Target, an Imm52 family immunity protein from Roseivirga: MDKQVGSVSAIWMSDQKTTISECSKKVLSFLELLKQHNPDLFGRWYEKGRSKKDALKKEVKLDEMYFYGNLSKNWDKKFDDLGARISYWNGHEDESESASIGFTIGAYGIKSFNKNSCVVSLPKGSDFYRSKENQDALISLFDNYWSPNRLLVDGEEV

Starting minibinder, 65 residues: MSEEDKKLLEELKNLLKEAVKTGHIERAELIKARSIIEEIKSEEVKKKAENLLVQAIAKEKFYDD

Predicted complex (target, then binder):
């Protein structure tokens, strides 16, 4: 198909508290699967923060202890049930190659206030995601991995 | 759409407008956004509001210039 996908998002709720260690493993395993799906786009990540210059100094290591440290640093210090928000950028400034991913993970509770999410923002004009097969593979990866309560493609529920 | 839900959705849009400009949602703003969403009565409107919040979080950018 010729329609491009710009983002895929999973939203889920957890009724039980999860540990930083469990969240670290989930982030690592997902990023490894994402790398297998598209290694050129998702093979290297940098911590988003104040600037792209600073981000390029903070390359993400695909390592459980790295994510433990990153999640611990970003874990909400006041409201334990909010978990952590972390964001990564693939280091490509060119719009056609630039991708980012954000996680809200470790939140718990049944109320809408305490939802987890994983969102990937895809490059604009990517030939790879003009392919229906590649779109469906990515969407299925999100759906199968997160088993989300809600799955969004370009902000629209599927 | 009820007038109250319409006002809540507009309040949310205004809150998120600043996040799009700066690329960052402060924790207090995130909590407030989720509180606004919880007050929405129509489930259809609540889902739309949540989609707006998720998209704003996904587009969170570098907050220097």
């Amino acid at each position: 198909m010729d329609k491009q996908v710009g983002s895929v998002s999973a939203i889920w709720m957890s009724d039980q508290k999860t540990t930083i260690s469990e969240c670290s493993k989930k982030v690592l395993s997902f990023l490894e699967l994402l790398k297998q799906h598209n290694p050129d786009l998702f093979g290297r990540w940098y911590e988003k923060g104040r600037s792209k210059k600073d981000a390029l100094k903070k390359e993400v290591k695909l390592d459980e202890m790295y994510f433990y440290g990153n999640l611990s640093k970003n874990w909400d210090k006041k409201f334990d049930d909010l978990g952590a928000r972390i964001s990564y950028w693939n280091g490509h400034e060119d719009e056609s190659e630039s991708a980012s991913i954000g996680f809200t993970i470790g939140a718990y509770g049944i109320k809408s206030f305490n939802k987890n999410s994983c969102v990937v923002s895809l490059p604009k004009g990517s030939d790879f995601y003009r392919s229906k097969e590649n779109q469906d593979a990515l969407i299925s990866l999100f759906d199968n991995y997160w088993s989300p309560n809600r799955l969004l493609v370009d902000g629209e529920e599927v | 759409m009820s007038e109250e839900d319409k006002k809540l959705l507009e309040e949310l849009k205004n809150l998120l407008k600043e996040a799009v400009k700066t690329g960052h949602i402060e924790r207090a703003e995130l909590i407030k956004a989720r509180s606004i969403i919880e007050e929405i009565k129509s489930e259809e409107v609540k889902k739309k509001a949540e989609n707006l919040l998720v998209q704003a979080i996904a587009k969170e950018k570098f907050y220097d210039d």

All structures and binding effects described here were computed, and none was measured.

The site spanned several target strands and the loops around them. The strands presented hydrophobic I11, V119 and L152 along with basic R85 and R150. One loop supplied K111, S112, F113 and K115, and another supplied D76, F79 and L82.

In the starting binder, helix 2 placed R27 against target D76, I31 against F79 and F113, and R34 against F113. Helix 3 met the strands, with binder V54 on I11 and binder E50 paired with K115 and R150. In the binder's tail, E60 paired with target R85, while F62 and Y63 lay along the target segment beginning at K48. Each substitution was made on the template, meaning the best design so far.

## Design 1: E60K

E60K left predicted binding about unchanged, and the template was kept. In the binder's tail, E60 had formed a salt bridge with target R85 and a backbone hydrogen bond to target K48. Lysine would be expected to suit these basic partners poorly, but the variant could not be placed reliably on the target, so contacts could not explain the neutral outcome.

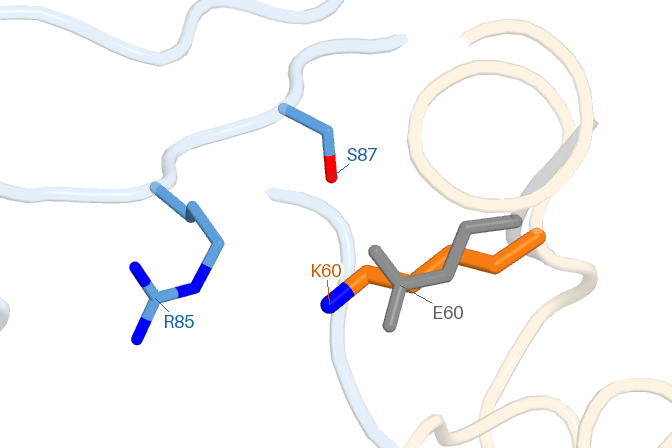
E60K beside target R85 and S87, with the old side chain in gray, the new one in orange and target residues in blue. Only one of the repeated predictions is pictured each time, with dashes for its possible hydrogen bonds; the text counts only contacts that most of the models share.

## Design 2: E50K

E50K brought a predicted loss and was dropped. From helix 3, binder E50 had rested against target K115 and formed salt bridges with K115 and R150. The lysine variant had no dependable modelled position. The reversal probably replaced attraction to these basic side chains with repulsion.

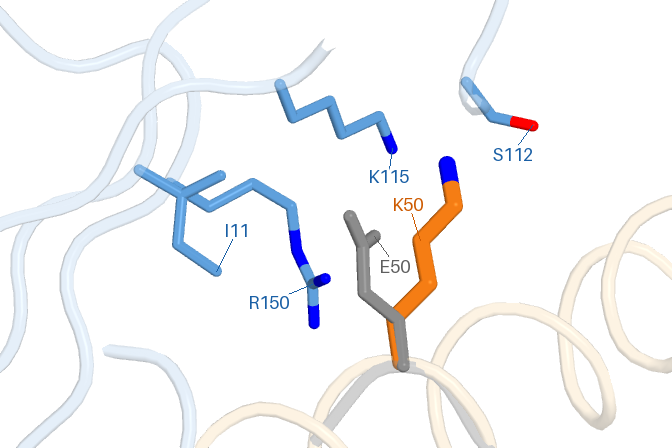
E50K, with the variant laid onto the earlier design's pose, near target I11, S112, K115 and R150.

## Design 3: R34E

R34E gave a predicted gain and became the template. On helix 2, binder R34 had leaned on target F113 and hydrogen-bonded to its backbone. E34 lay against S112 and F113 and formed a salt bridge with target K115. One turn along, binder E38 gained a salt bridge to target K111 and hydrogen bonds to S112.

Removing a positive charge probably helped the helix settle against this lysine-bearing loop. That apparently outweighed the packing lost between binder R27, N51 and A58 and target D76, L152 and V119, respectively.

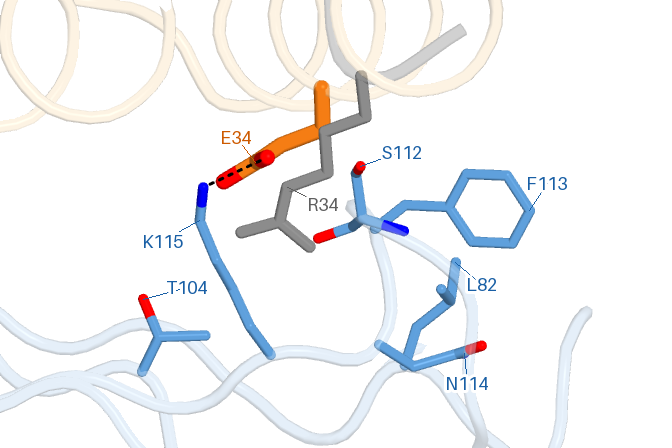
R34E among target residues including S112, F113, N114 and K115.

## Design 4: Q55D

A predicted loss followed Q55D, so glutamine stayed. Binder Q55, on helix 3, had hydrogen-bonded to target S7 and the G155 backbone while touching D154 and G155. D55 made no lasting contact, and a new salt bridge between binder E60 and target K48 did not compensate. Aspartate is shorter and lacks the amide's hydrogen-bond donor, and its charge may also have been unwelcome near target D154.

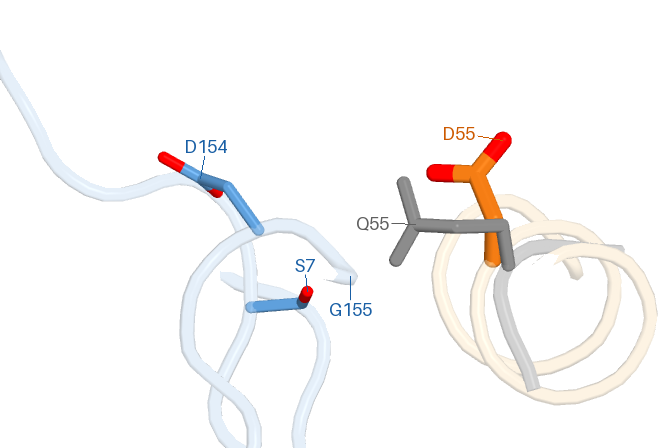
Q55D with target S7, D154 and G155.

## Design 5: E34Q

E34Q produced a predicted loss and was not carried forward. Binder Q34 still touched target F113, but lacked the glutamate's S112 contact and K115 salt bridge. Binder E38 also lost its bridge to target K111, although binder R27, N51 and F62 picked up packing elsewhere. Glutamine and glutamate are nearly the same size, which suggested that a polar side chain here benefited from a negative charge.

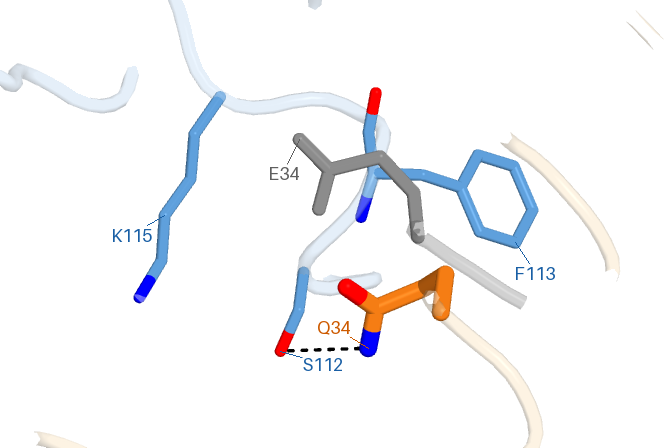
E34Q next to target S112, F113 and K115.

## Design 6: V54I

With V54I came a predicted gain, and the template now carried R34E/V54I. In the previous template, binder V54 on helix 3 had contacted only target L152, whereas I54 reached I11, V119 and L152. The extra carbon probably filled this hydrophobic patch more completely while preserving valine's branched shape.

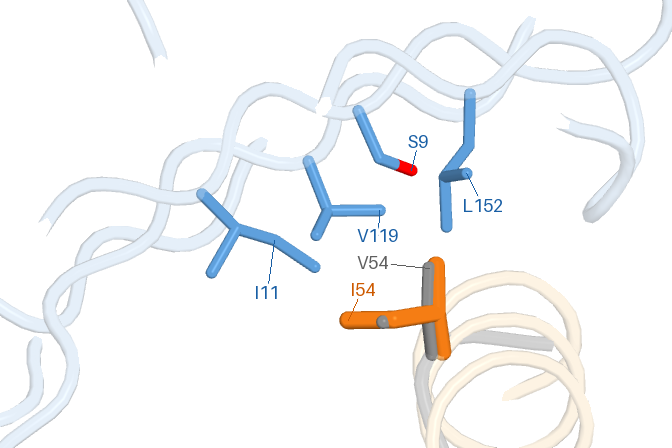
V54I facing target S9, I11, V119 and L152.

## Design 7: L30V

L30V caused a large predicted loss and was discarded. Binder L30, on helix 2, had rested against target R85, and the valine variant gave no trustworthy binding arrangement. Valine may have been too short to reach the arginine. Its branching next to the backbone also suits a helix less well than leucine's shape does.

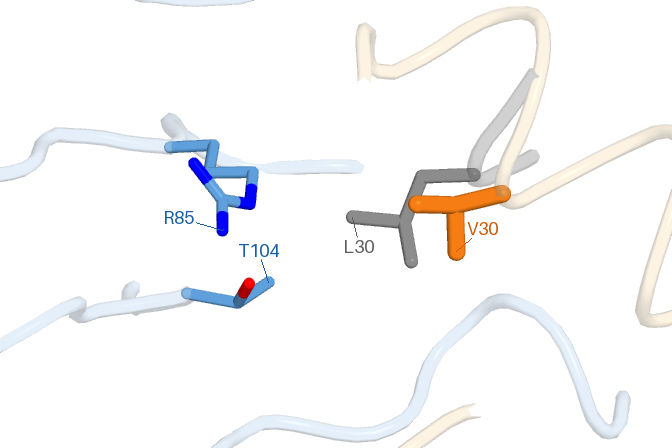
L30V near target R85 and T104.

## Design 8: E38R

The outcome of E38R was a large predicted loss, leaving the template as it was. On helix 2, binder E38 had formed a salt bridge with target K111 and hydrogen bonds to the side chain and backbone of S112. Where the arginine variant sat was uncertain. A longer, positive side chain probably repelled K111 and could not accept the hydrogen bonds that a carboxylate could.

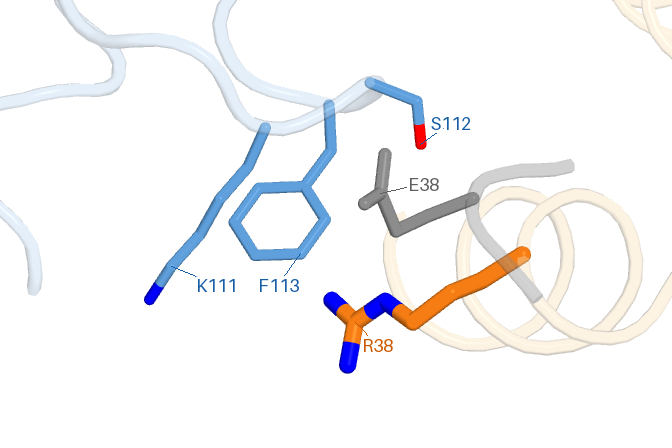
E38R alongside target K111, S112 and F113.

## Design 9: E34L

E34L yielded a large predicted gain, giving a template with L34 and I54. In the preceding template, binder E34 had touched target S112 and F113, with its earlier K115 salt bridge no longer evident. L34 contacted F113 alone. Binder S35 also met F113, and backbone hydrogen bonds formed from binder I25 to target R85 and from binder F62 to target G49. The bridge from binder E38 to K111 disappeared, as did the packing of binder L30 on R85 and I57 on V119.

A nonpolar side chain probably suited the F113 ring better than any of the polar ones tried, since it can be buried without stripping water from a polar group. Glutamate's advantage over arginine and glutamine therefore had not meant that the position needed a charge.

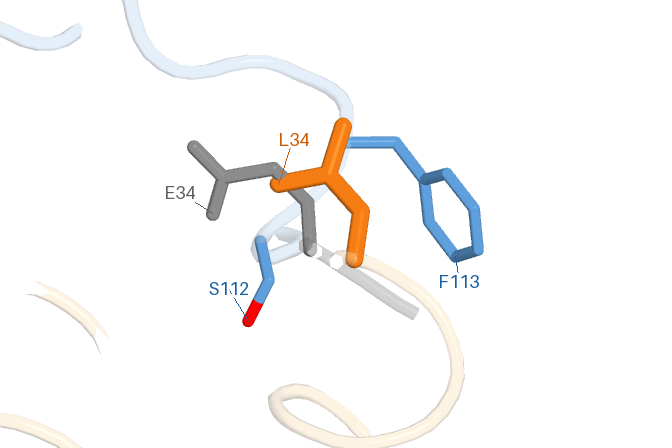
E34L beside target S112 and F113.

## Design 10: L34V

L34V led to a large predicted loss, and leucine was retained. Binder V34 still touched target F113, but binder S35 lost F113, I37 lost S112, and I25 lost its backbone hydrogen bond to R85. New contacts from binder N51 to target G155 and from binder E60 to target S87 did not make up for this. Hydrophobicity alone seemed insufficient: leucine's reach and better fit in a helix may have kept its neighbours seated.

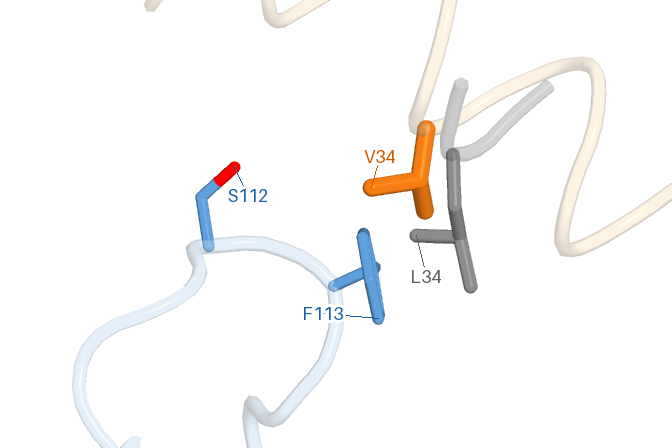
L34V with target S112 and F113.

## Design 11: K6E

K6E made no appreciable difference to predicted binding and was not adopted. Neither residue at this position on binder helix 1 held a contact with the target, which probably explained the tolerance for a reversed charge. A salt bridge appeared between binder E60 and target K48 without evident benefit.

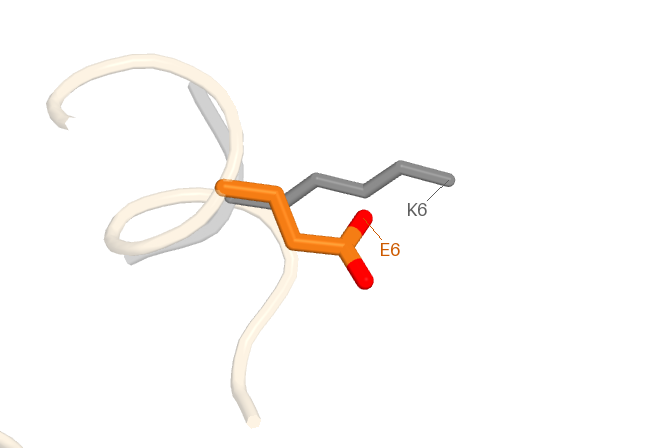
K6E, with no target residue close enough to be drawn.

## Design 12: I31E

For I31E the result was a large predicted loss, and the template stood. Binder I31, on helix 2, had only grazed target L82 and F113, and the glutamate variant could not be positioned with confidence. Placing a carboxylate beside these nonpolar residues was probably costly. Light contact had not made the position free to vary.

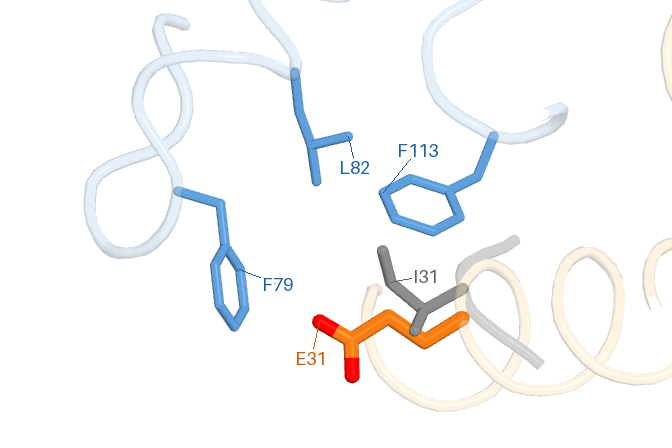
I31E near target F79, L82 and F113.

## Design 13: L30F

L30F resulted in a predicted gain and joined L34 and I54 in the template. Binder L30 had by then made only glancing contact with target R85, whereas F30 lay against it. Binder I31 also settled onto target L82, and binder I57 regained target V119. An aromatic ring offers arginine a broad face and possibly a cation–π interaction. Together with the loss for valine, this suggested that position 30 rewarded reach and surface area.

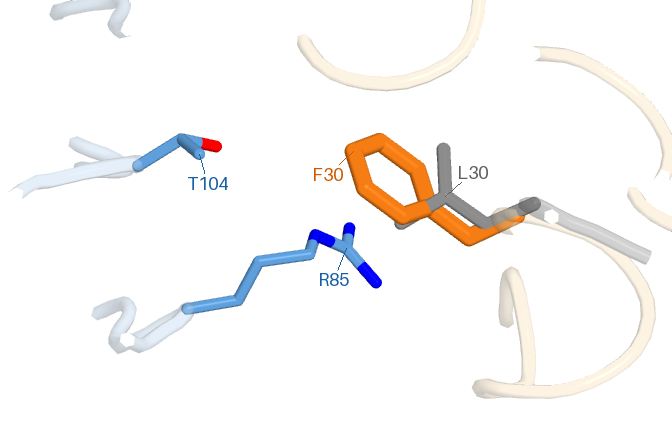
L30F next to target R85 and T104.

## Design 14: I40L

Predicted binding held about level with I40L, so isoleucine stayed. The position lay in a binder loop, and neither isomer engaged the target consistently. Packing appeared between binder I31 and target F79 and between binder E50 and target I11, but brought no clear advantage.

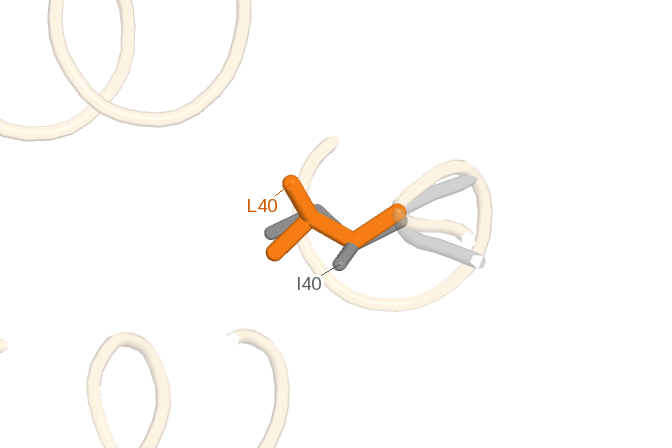
I40L, with no target residue near enough to appear.

## Design 15: I37K

I37K gave neither a predicted gain nor a loss and was set aside. On helix 2, binder I37 had contacted target S112, while K37 only brushed F113. Binder E38 lost its K111 contact and its hydrogen bonds to S112. Meanwhile, binder F30 and L34 gained target N114, and binder E50 gained target I11. These changes may have roughly cancelled.

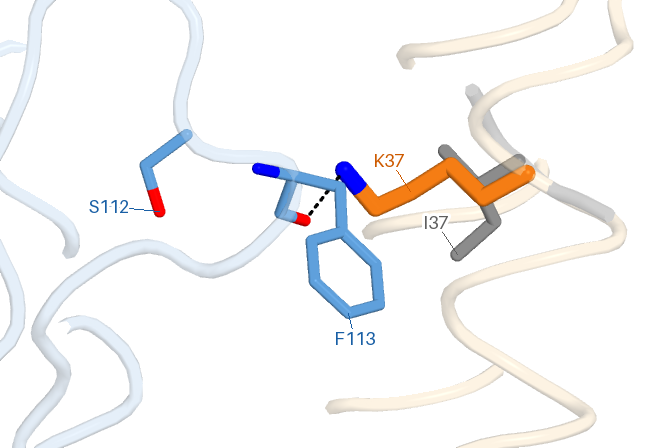
I37K beside target S112 and F113.

## Design 16: E38D

E38D was predicted to be roughly neutral, and the template kept glutamate. Binder D38 preserved a hydrogen bond to target S112 and contact with S112 and F113, but no longer reached K111 or bonded to the S112 backbone. Packing of binder I37 on target S112 and of binder Q55 on target D154 also lapsed. Set against the loss for arginine, this suggested that an acidic group mattered more here than its exact reach.

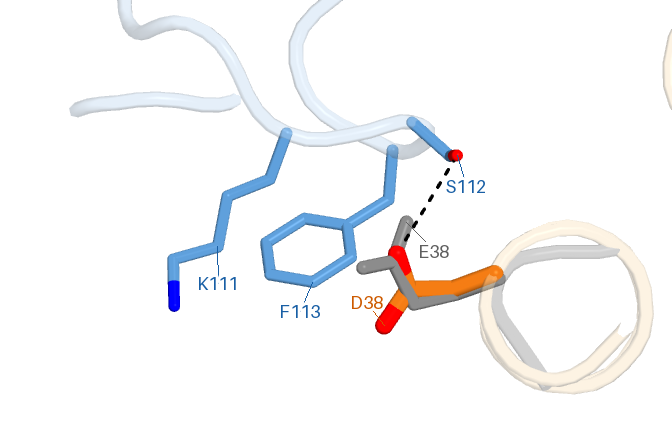
E38D with target K111, S112 and F113.

## Design 17: A58P

A58P incurred a large predicted loss and was not kept. On helix 3, the backbone of binder A58 had hydrogen-bonded to target S121. P58 instead made backbone hydrogen bonds to target K48 and S100 and touched S100, I101 and V119. Binder I54, Q55 and I57 found new partners in target S117, S9 and G102, while helix 2 lost packing against target L82, K111 and S112.

Proline lacks a backbone NH and tends to distort helices. It probably shifted helix 3 into a different fit at the expense of helix 2.

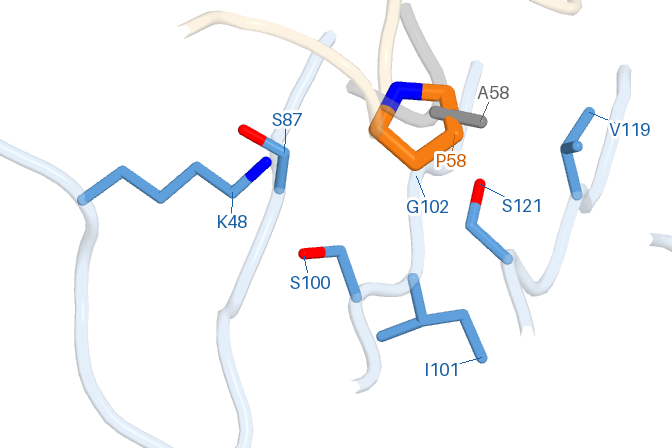
A58P, with the old binder laid onto the new pose, among target residues including K48, S100, I101, V119 and S121.

## The final design

The best design carried L30F/R34L/V54I. It showed a large predicted gain over the start, and its interface was modelled with confidence.

Final sequence: MSEEDKKLLEELKNLLKEAVKTGHIERAEFIKALSIIEEIKSEEVKKKAENLLIQAIAKEKFYDD

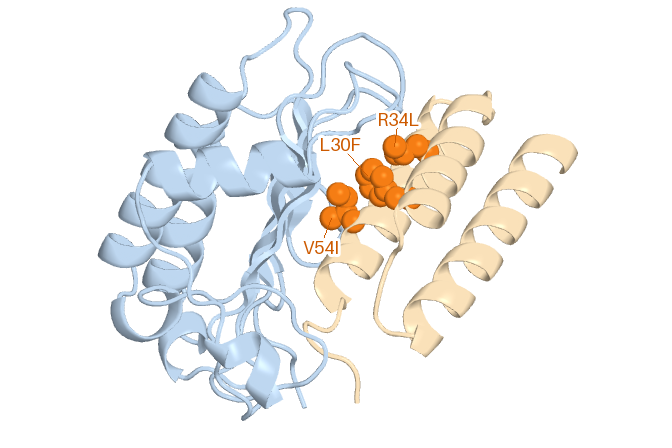
The whole final complex, with the target in pale blue, the binder in pale orange and side chains that differ from the start as orange spheres.

## What the target wanted

The predictions favored well-fitted nonpolar side chains at three binder positions: phenylalanine at 30 against target R85, leucine at 34 against F113, and isoleucine at 54 against I11, V119 and L152. They also favored keeping binder I31 nonpolar beside target L82.

Around these, they favored an acid at binder 38 facing the target's K111–F113 loop, glutamate at 50 for target K115 and R150, and glutamine at 55 for target S7 and G155. The binder's tail added aromatic contacts from F62 and Y63 to target W89, although no substitution tested their importance. Binder positions 6, 37, 40 and 60 each tolerated the one change tried, with the structure left uncertain for 60.

The changes to avoid in the binder, according to the predictions, were a positive charge at 38 or 50, a carboxylate at 31, aspartate at 55, valine at 30 or 34, and proline at 58 in helix 3.